# Reading a minibinder interface, swap by swap

The target is a DUF1993 domain-containing protein from Sphingomonadales: MTIGLSKILKGSTAQAFRGLTTVLTKAKATAEAAGTAEEAYLSARLFPDMSDLKWQVQMITEFAVRGAARMTGTAQDDLPNLPMEGETFDALIQRIAECAEKVAAADDAVIDANADMKITMPVGPGQTMELDGETYVLSFFLPNLYFHVTTAYNLLRMQGVAIGKREYMGM

The starting design is a minibinder of 78 residues: GTALVKVYVDKVGKDRFQVKLVAFEKGEKISEISRVAPKADVDDVALLYARQFRILLPDKKLRFEKVPSKDYKLKAKL

The two are predicted to dock like this:
Amino acid sequence: MTIGLSKILKGSTAQAFRGLTTVLTKAKATAEAAGTAEEAYLSARLFPDMSDLKWQVQMITEFAVRGAARMTGTAQDDLPNLPMEGETFDALIQRIAECAEKVAAADDAVIDANADMKITMPVGPGQTMELDGETYVLSFFLPNLYFHVTTAYNLLRMQGVAIGKREYMGM
Amino acid sequence: GTALVKVYVDKVGKDRFQVKLVAFEKGEKISEISRVAPKADVDDVALLYARQFRILLPDKKLRFEKVPSKDYKLKAKL
Repeated sequence: MTIGLSKILKGSTAQAFRGLTTVLTKAKATAEAAGTAEEAYLSARLFPDMSDLKWQVQMITEFAVRGAARMTGTAQDDLPNLPMEGETFDALIQRIAECAEKVAAADDAVIDANADMKITMPVGPGQTMELDGETYVLSFFLPNLYFHVTTAYNLLRMQGVAIGKREYMGM
Repeated sequence: GTALVKVYVDKVGKDRFQVKLVAFEKGEKISEISRVAPKADVDDVALLYARQFRILLPDKKLRFEKVPSKDYKLKAKL
């Protein structure tokens, strides 16, 4: 008996998005209490060549929806594209909820059947990488999920939002 | 080449300041960084960001311009 990849993909996404919603909700409250424009928090970045907090949320929500689609067999050229929109904490929180629903709606049995399916994806100009479904979930999807959610957490924490690991975990 | 780095400090709330550095080359924005910080940290954040731009753009001659601000007079020597 093996653990189904749908449980891993959906369980990890649900937990991570719950945490992301929690930290953004606290960030909104912090901005309101200080009378701070939300854009000032959302435009922060860790280093000048890294993307800002707004993009981290926009990207990881699209990434999760596209990951669920890949695991149901959707080809690269047919993957859903979500515009990089959401300019307020509430808009980003709504985007997270919508993307969480899309991930949750993916067919579990199809995902679980695709552990050995070949996934070909671009990794640079004119270059592709081929992974099977199991490697995609464990070694590409999970690391990216946590990389971007942790980055978003760190950007909020370094700007003085009163959050810790409990909020990051969505507890 | 030469890049102009404009340094902005704006009060954005109660004891909340946005420290923002924007790099331009030939009038075109090429990079930026910002964060919200309390007043006590503003100069340290500006110094940190200036260092980060020197790391990111090691082959460029950087000139830092402190944009005048009604909210805060930046003391850091960039």

The site centers on target residues A34 to D49, a stretch of helix and loop, with M158 and Q159 alongside. The binder meets it mainly through its third strand and its helix. All structures and effects described here are computed, with each interface judged from a prediction rather than measured. Each mutant is built on, and compared with, the working design, the best one so far.

## Strands and helix against the target loop

Binder Q18, on the second strand, rests on target A40 and hydrogen-bonds to target S43. What does Q18M do?

Result: The swap is predicted to be tolerated, but is not kept. Methionine still rests on A40 and loses the S43 bond, while binder V12 gains a backbone hydrogen bond to target T36. The glutamine's bond appears dispensable here.

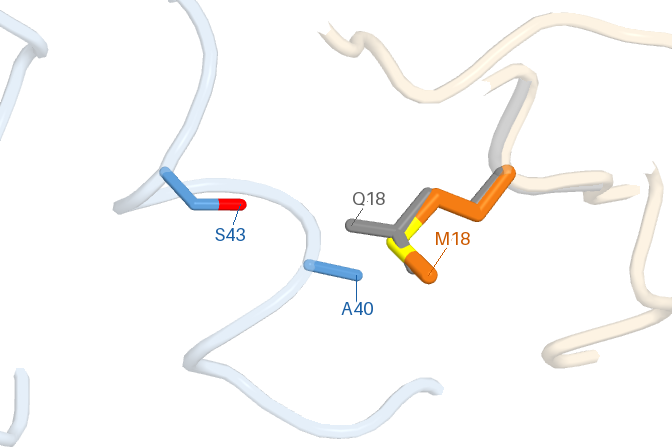
Q18M beside target A40 and S43, with the old side chain gray, the new one orange and target residues blue. Throughout, dashed lines are the polar contacts of just the one model drawn; only those that persist from model to model count as bonds in the text.

Binder R16 grazes target A34, T36 and Y41. Binder E32 holds target R45 by a salt bridge and a backbone hydrogen bond, and binder Q52 lies against target F47 and P48. How do R16V, E32D and Q52M fare together?

Result: This mutant is a better predicted binder and becomes the working design. V16 only brushes A34 and T36, D32 keeps both links to R45, and M52 covers the same two rings. Binder R35 gains a hydrogen bond to the backbone of target M158, while binder V12 leaves target A40. Methionine plausibly suits the nonpolar rings better than an amide does, but no single swap can take the credit.

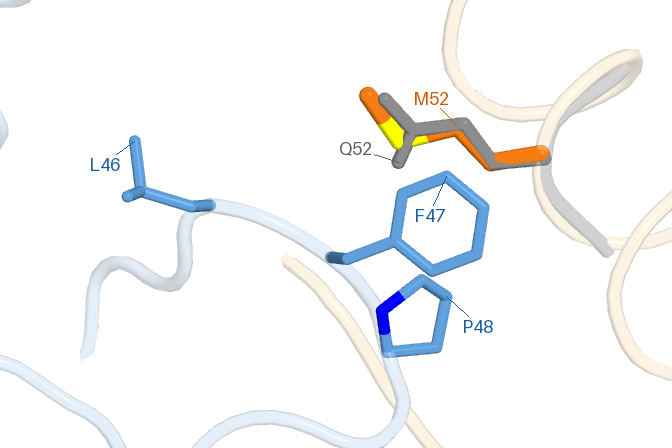
Q52M with target L46, F47 and P48.

Binder Y49, on the helix, makes only glancing contact with target R45 and M158. Is there room for Y49W?

Result: The calculation strongly disfavors it, and the binder can no longer be placed with confidence. The larger indole may crowd the interface or the binder's own fold, though there is no reliable structure to show this.

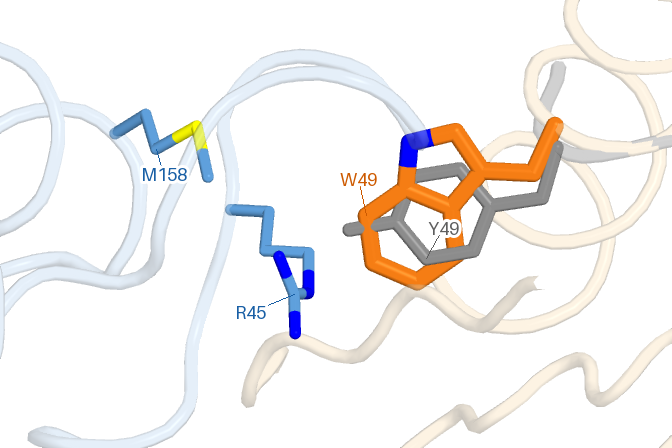
Y49W with target R45 and M158.

## The periphery and the F47–P48 patch

Binder K61, on the fourth strand, has no lasting contact with the target. Does reversing its charge with K61E matter?

Result: The prediction is essentially unchanged, and K61 stays. Glutamate makes no steady contact either, which probably explains the indifference.

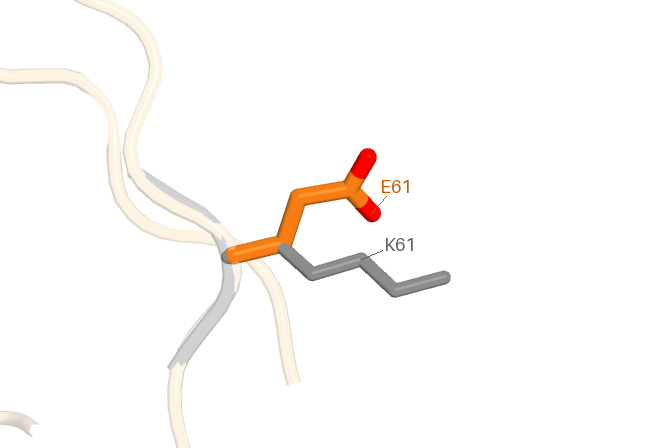
K61E, with no target residue near enough to draw.

Binder D43, on the helix, also lacks a steady partner on the target. What follows from lengthening it with D43E?

Result: The swap is a predicted gain and joins the working design. E43 forms no steady contact, so the interface offers no explanation. Glutamate generally suits helices better than aspartate, which might contribute.

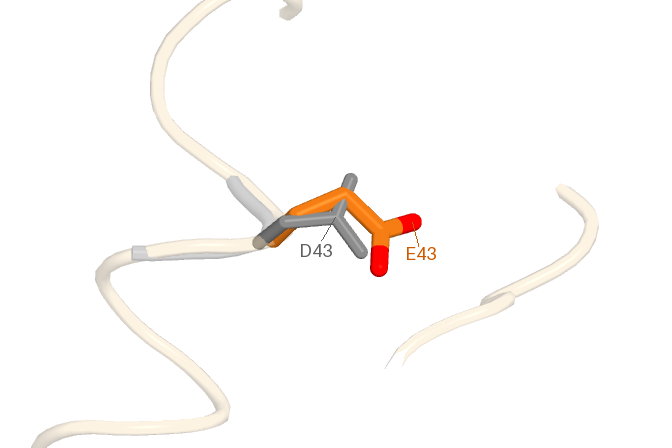
D43E, with no target residue in drawing range.

Binder M52 lies against target F47 and P48. What happens when M52G removes its side chain?

Result: The mutant is inferior by the score, so M52 remains. Glycine scarcely reaches either ring, and binder S31 loses its hydrogen bond to the P48 backbone. New contacts from binder L56 to F47 and from binder V12 to target T36 do not compensate. Lost nonpolar cover is a likely cause, and glycine may also loosen the helix.

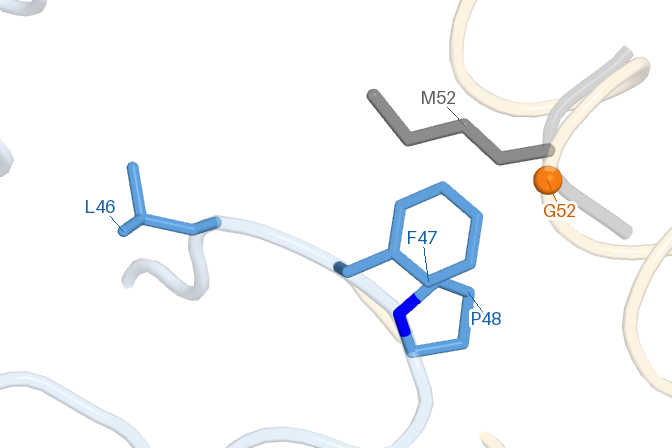
M52G with target L46, F47 and P48.

Binder K39, on the helix, holds no steady contact with the target. What does K39R change?

Result: The swap is predicted to be neutral and is left out. Arginine preserves the charge and likewise finds no regular partner.

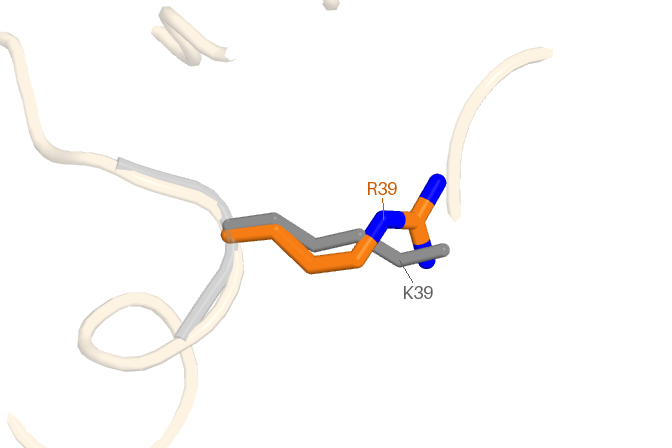
K39R, with no target residue close enough to show.

Binder D32 pairs with target R45, binder M52 covers target F47 and P48, and binder K73 sits in a loop without steady target contact. What is the joint effect of D32E, M52A and K73N?

Result: They give a predicted loss and are dropped. E32 retains both links to R45, N73 has no steady partner, and A52 still touches both rings. As with glycine at 52, the bond from binder S31 to P48 disappears. Shortening residue 52 is thus a reasonable suspect, although this mutant does not isolate it.

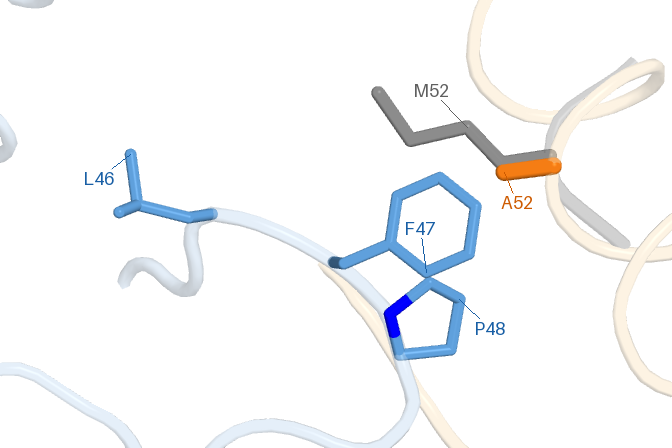
M52A with target L46, F47 and P48.

Binder A46, on the helix, does not consistently touch the target. How does the bulkier A46V compare?

Result: It is tolerated in the prediction, with no clear advantage, so A46 stays. Valine adds no steady contact, and its extra bulk seems to be accommodated.

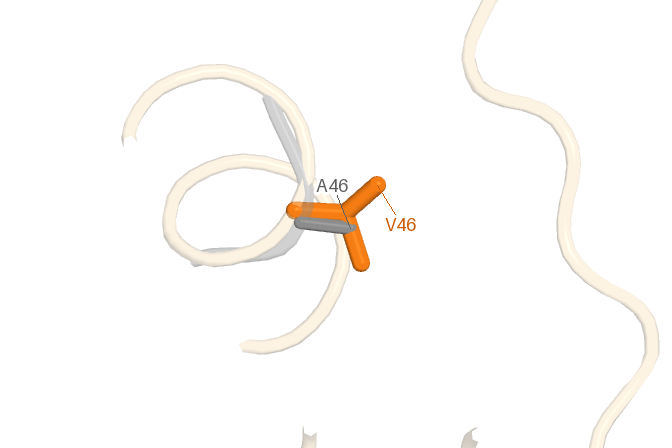
A46V, with no target residue near enough to draw.

Binder I33, on the third strand, nestles against target R45, F47 and P48. What does I33G do to this junction?

Result: The swap is predicted to be severely damaging and is discarded. Glycine leaves both rings and only skims R45. Hydrogen bonds from binder S31 to P48 and from binder S34 to target S43 are lost, though binder Y49 gains one to the R45 backbone. Isoleucine probably both fills this space and steadies the strand for its neighbors' bonds.

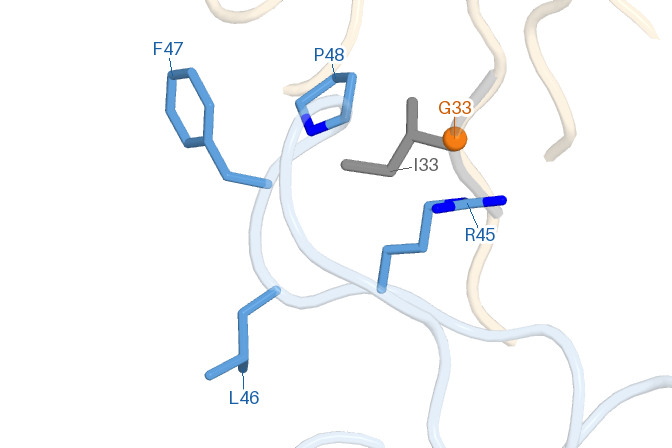
I33G with target R45, L46, F47 and P48.

Binder L48, on the helix, has no persistent target contact. What comes of introducing a charge with L48E?

Result: The calculation favors the swap, and it enters the working design. E48 makes no steady contact either, so the reason is unclear. Glutamate may simply suit this part of the binder's helix better.

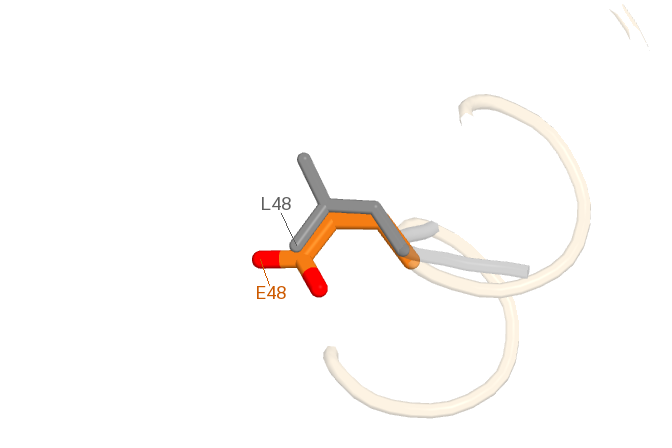
L48E, with no target residue in drawing range.

Binder D32 bonds to target R45, binder A46 has no steady partner, and binder M52 rests on target F47 and P48. How do D32E, A46V and M52E combine?

Result: The mutant is a much poorer predicted binder and is set aside. E32 keeps the R45 links, V46 gains no steady contact, and E52 still meets both rings, but binder R35 loses its bond to target M158. Since A46V alone was tolerated earlier, suspicion falls mostly on placing a carboxylate against nonpolar rings. A contribution from D32E cannot be excluded.

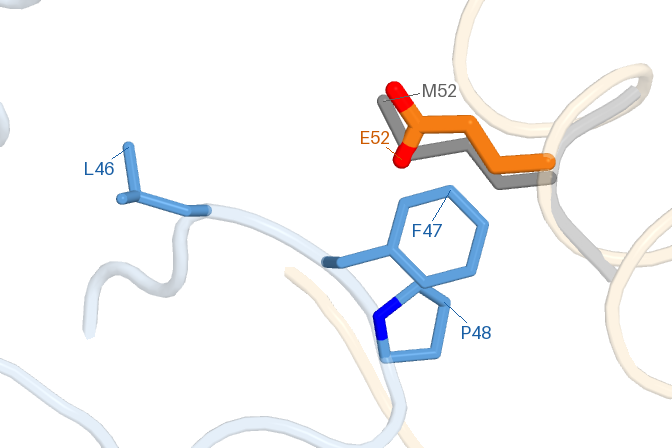
M52E with target L46, F47 and P48.

## Around target A40 and P48

Binder V36, on the third strand, fits against target A40, Y41 and Q159, and makes a backbone hydrogen bond to Q159. How does V36Q fare?

Result: The predicted loss is large, and no trustworthy binding arrangement emerges. Glutamine is longer, more polar and less inclined to form strands than valine, so it may fit this snug spot badly.

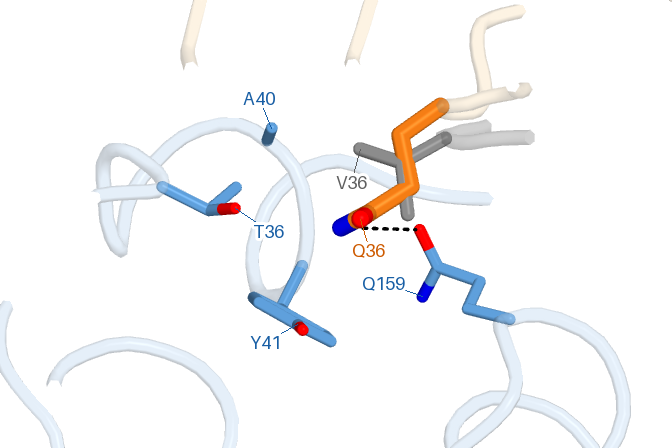
V36Q with target T36, A40, Y41 and Q159.

Binder Q18 contacts target A40 and S43, binder I33 meets target R45, F47 and P48, and binder L56 lies on target P48 and D49. What do Q18N, I33W and L56I do as a set?

Result: The set is far inferior by the score, and the model cannot settle on a complex. Tryptophan may overfill the space that isoleucine occupies at 33, but either of the other swaps could share the blame.

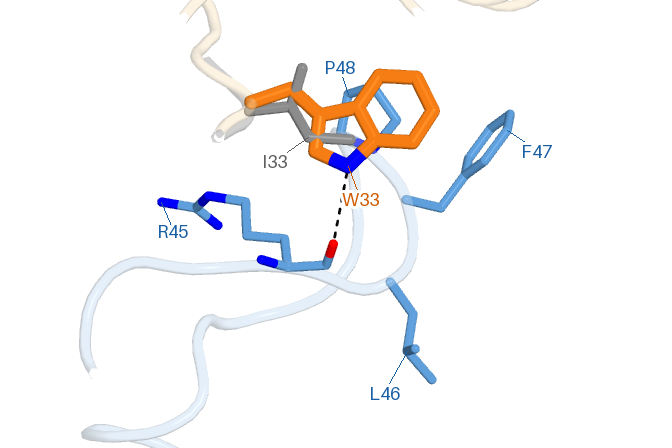
I33W with target R45, L46, F47 and P48.

Binder L56, on the helix, touches target P48 and D49. What does an aromatic ring bring in L56F?

Result: The calculation sees little difference, and leucine is retained. Phenylalanine keeps both contacts and also reaches target F47, while binder Q18 slips off target A40. The position seems to have room for a larger hydrophobe without rewarding it.

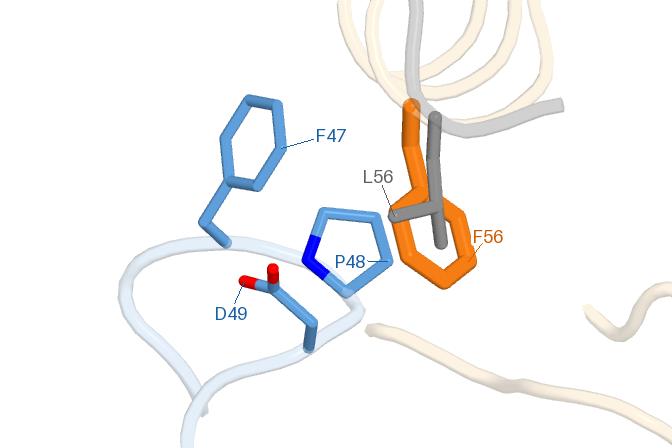
L56F with target F47, P48 and D49.

Binder Q18 rests on target A40 and hydrogen-bonds to target S43. What is the effect of Q18L?

Result: The swap is disfavored by the calculation and is not adopted. Leucine hardly meets A40, and both residue 18 and binder S34 lose a hydrogen bond to S43, although binder V12 gains one to target T36. Methionine also gave up the glutamine's bond and was tolerated, so leucine's shorter, branched shape is the likelier problem.

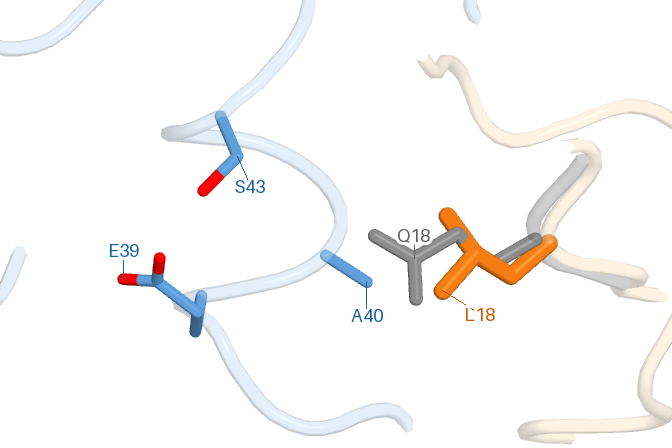
Q18L with target E39, A40 and S43.

## What the target wants from a binder

The best design overall carries R16V, E32D, D43E, L48E and Q52M. It is a far better predicted binder than the starting design, and its interface is modelled with confidence.

Its sequence is: GTALVKVYVDKVGKDVFQVKLVAFEKGEKISDISRVAPKADVEDVALEYARMFRILLPDKKLRFEKVPSKDYKLKAKL

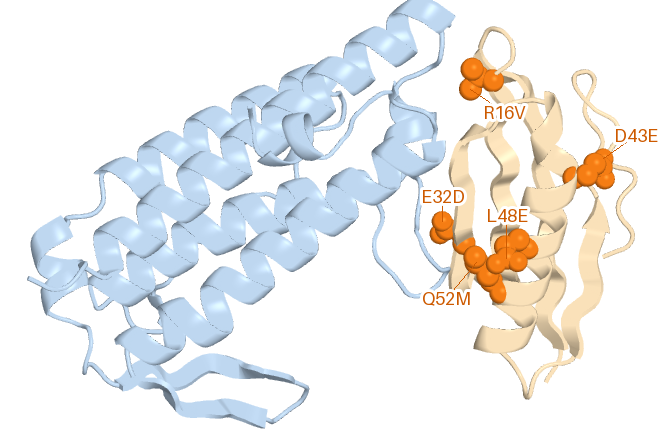
The final complex, with the target pale blue, the binder pale orange and side chains that differ from the start as orange spheres.

The predictions favor a strand laid along the target loop, anchored by branched hydrophobes: binder I33 against target R45, F47 and P48, and binder V36 against target A40, Y41 and Q159. Binder S31, D32, S34 and R35 supply the surrounding hydrogen bonds, and either acid at 32 can form the salt bridge to target R45.

Target F47 and P48 appear to want nonpolar cover, provided on the binder's helix by M52, F53, I55 and leucine or phenylalanine at 56. Binder position 18 does best with a long, flexible glutamine or methionine reaching target A40. Glutamates at binder 43 and 48 are also favored, for reasons the contacts do not reveal.

On the binder, the calculations argue against glycine at 33 or 52, glutamine at 36, tryptophan at 49 and leucine at 18. Alanine or glutamate at 52 and tryptophan at 33 also look risky, though these appear only alongside other swaps.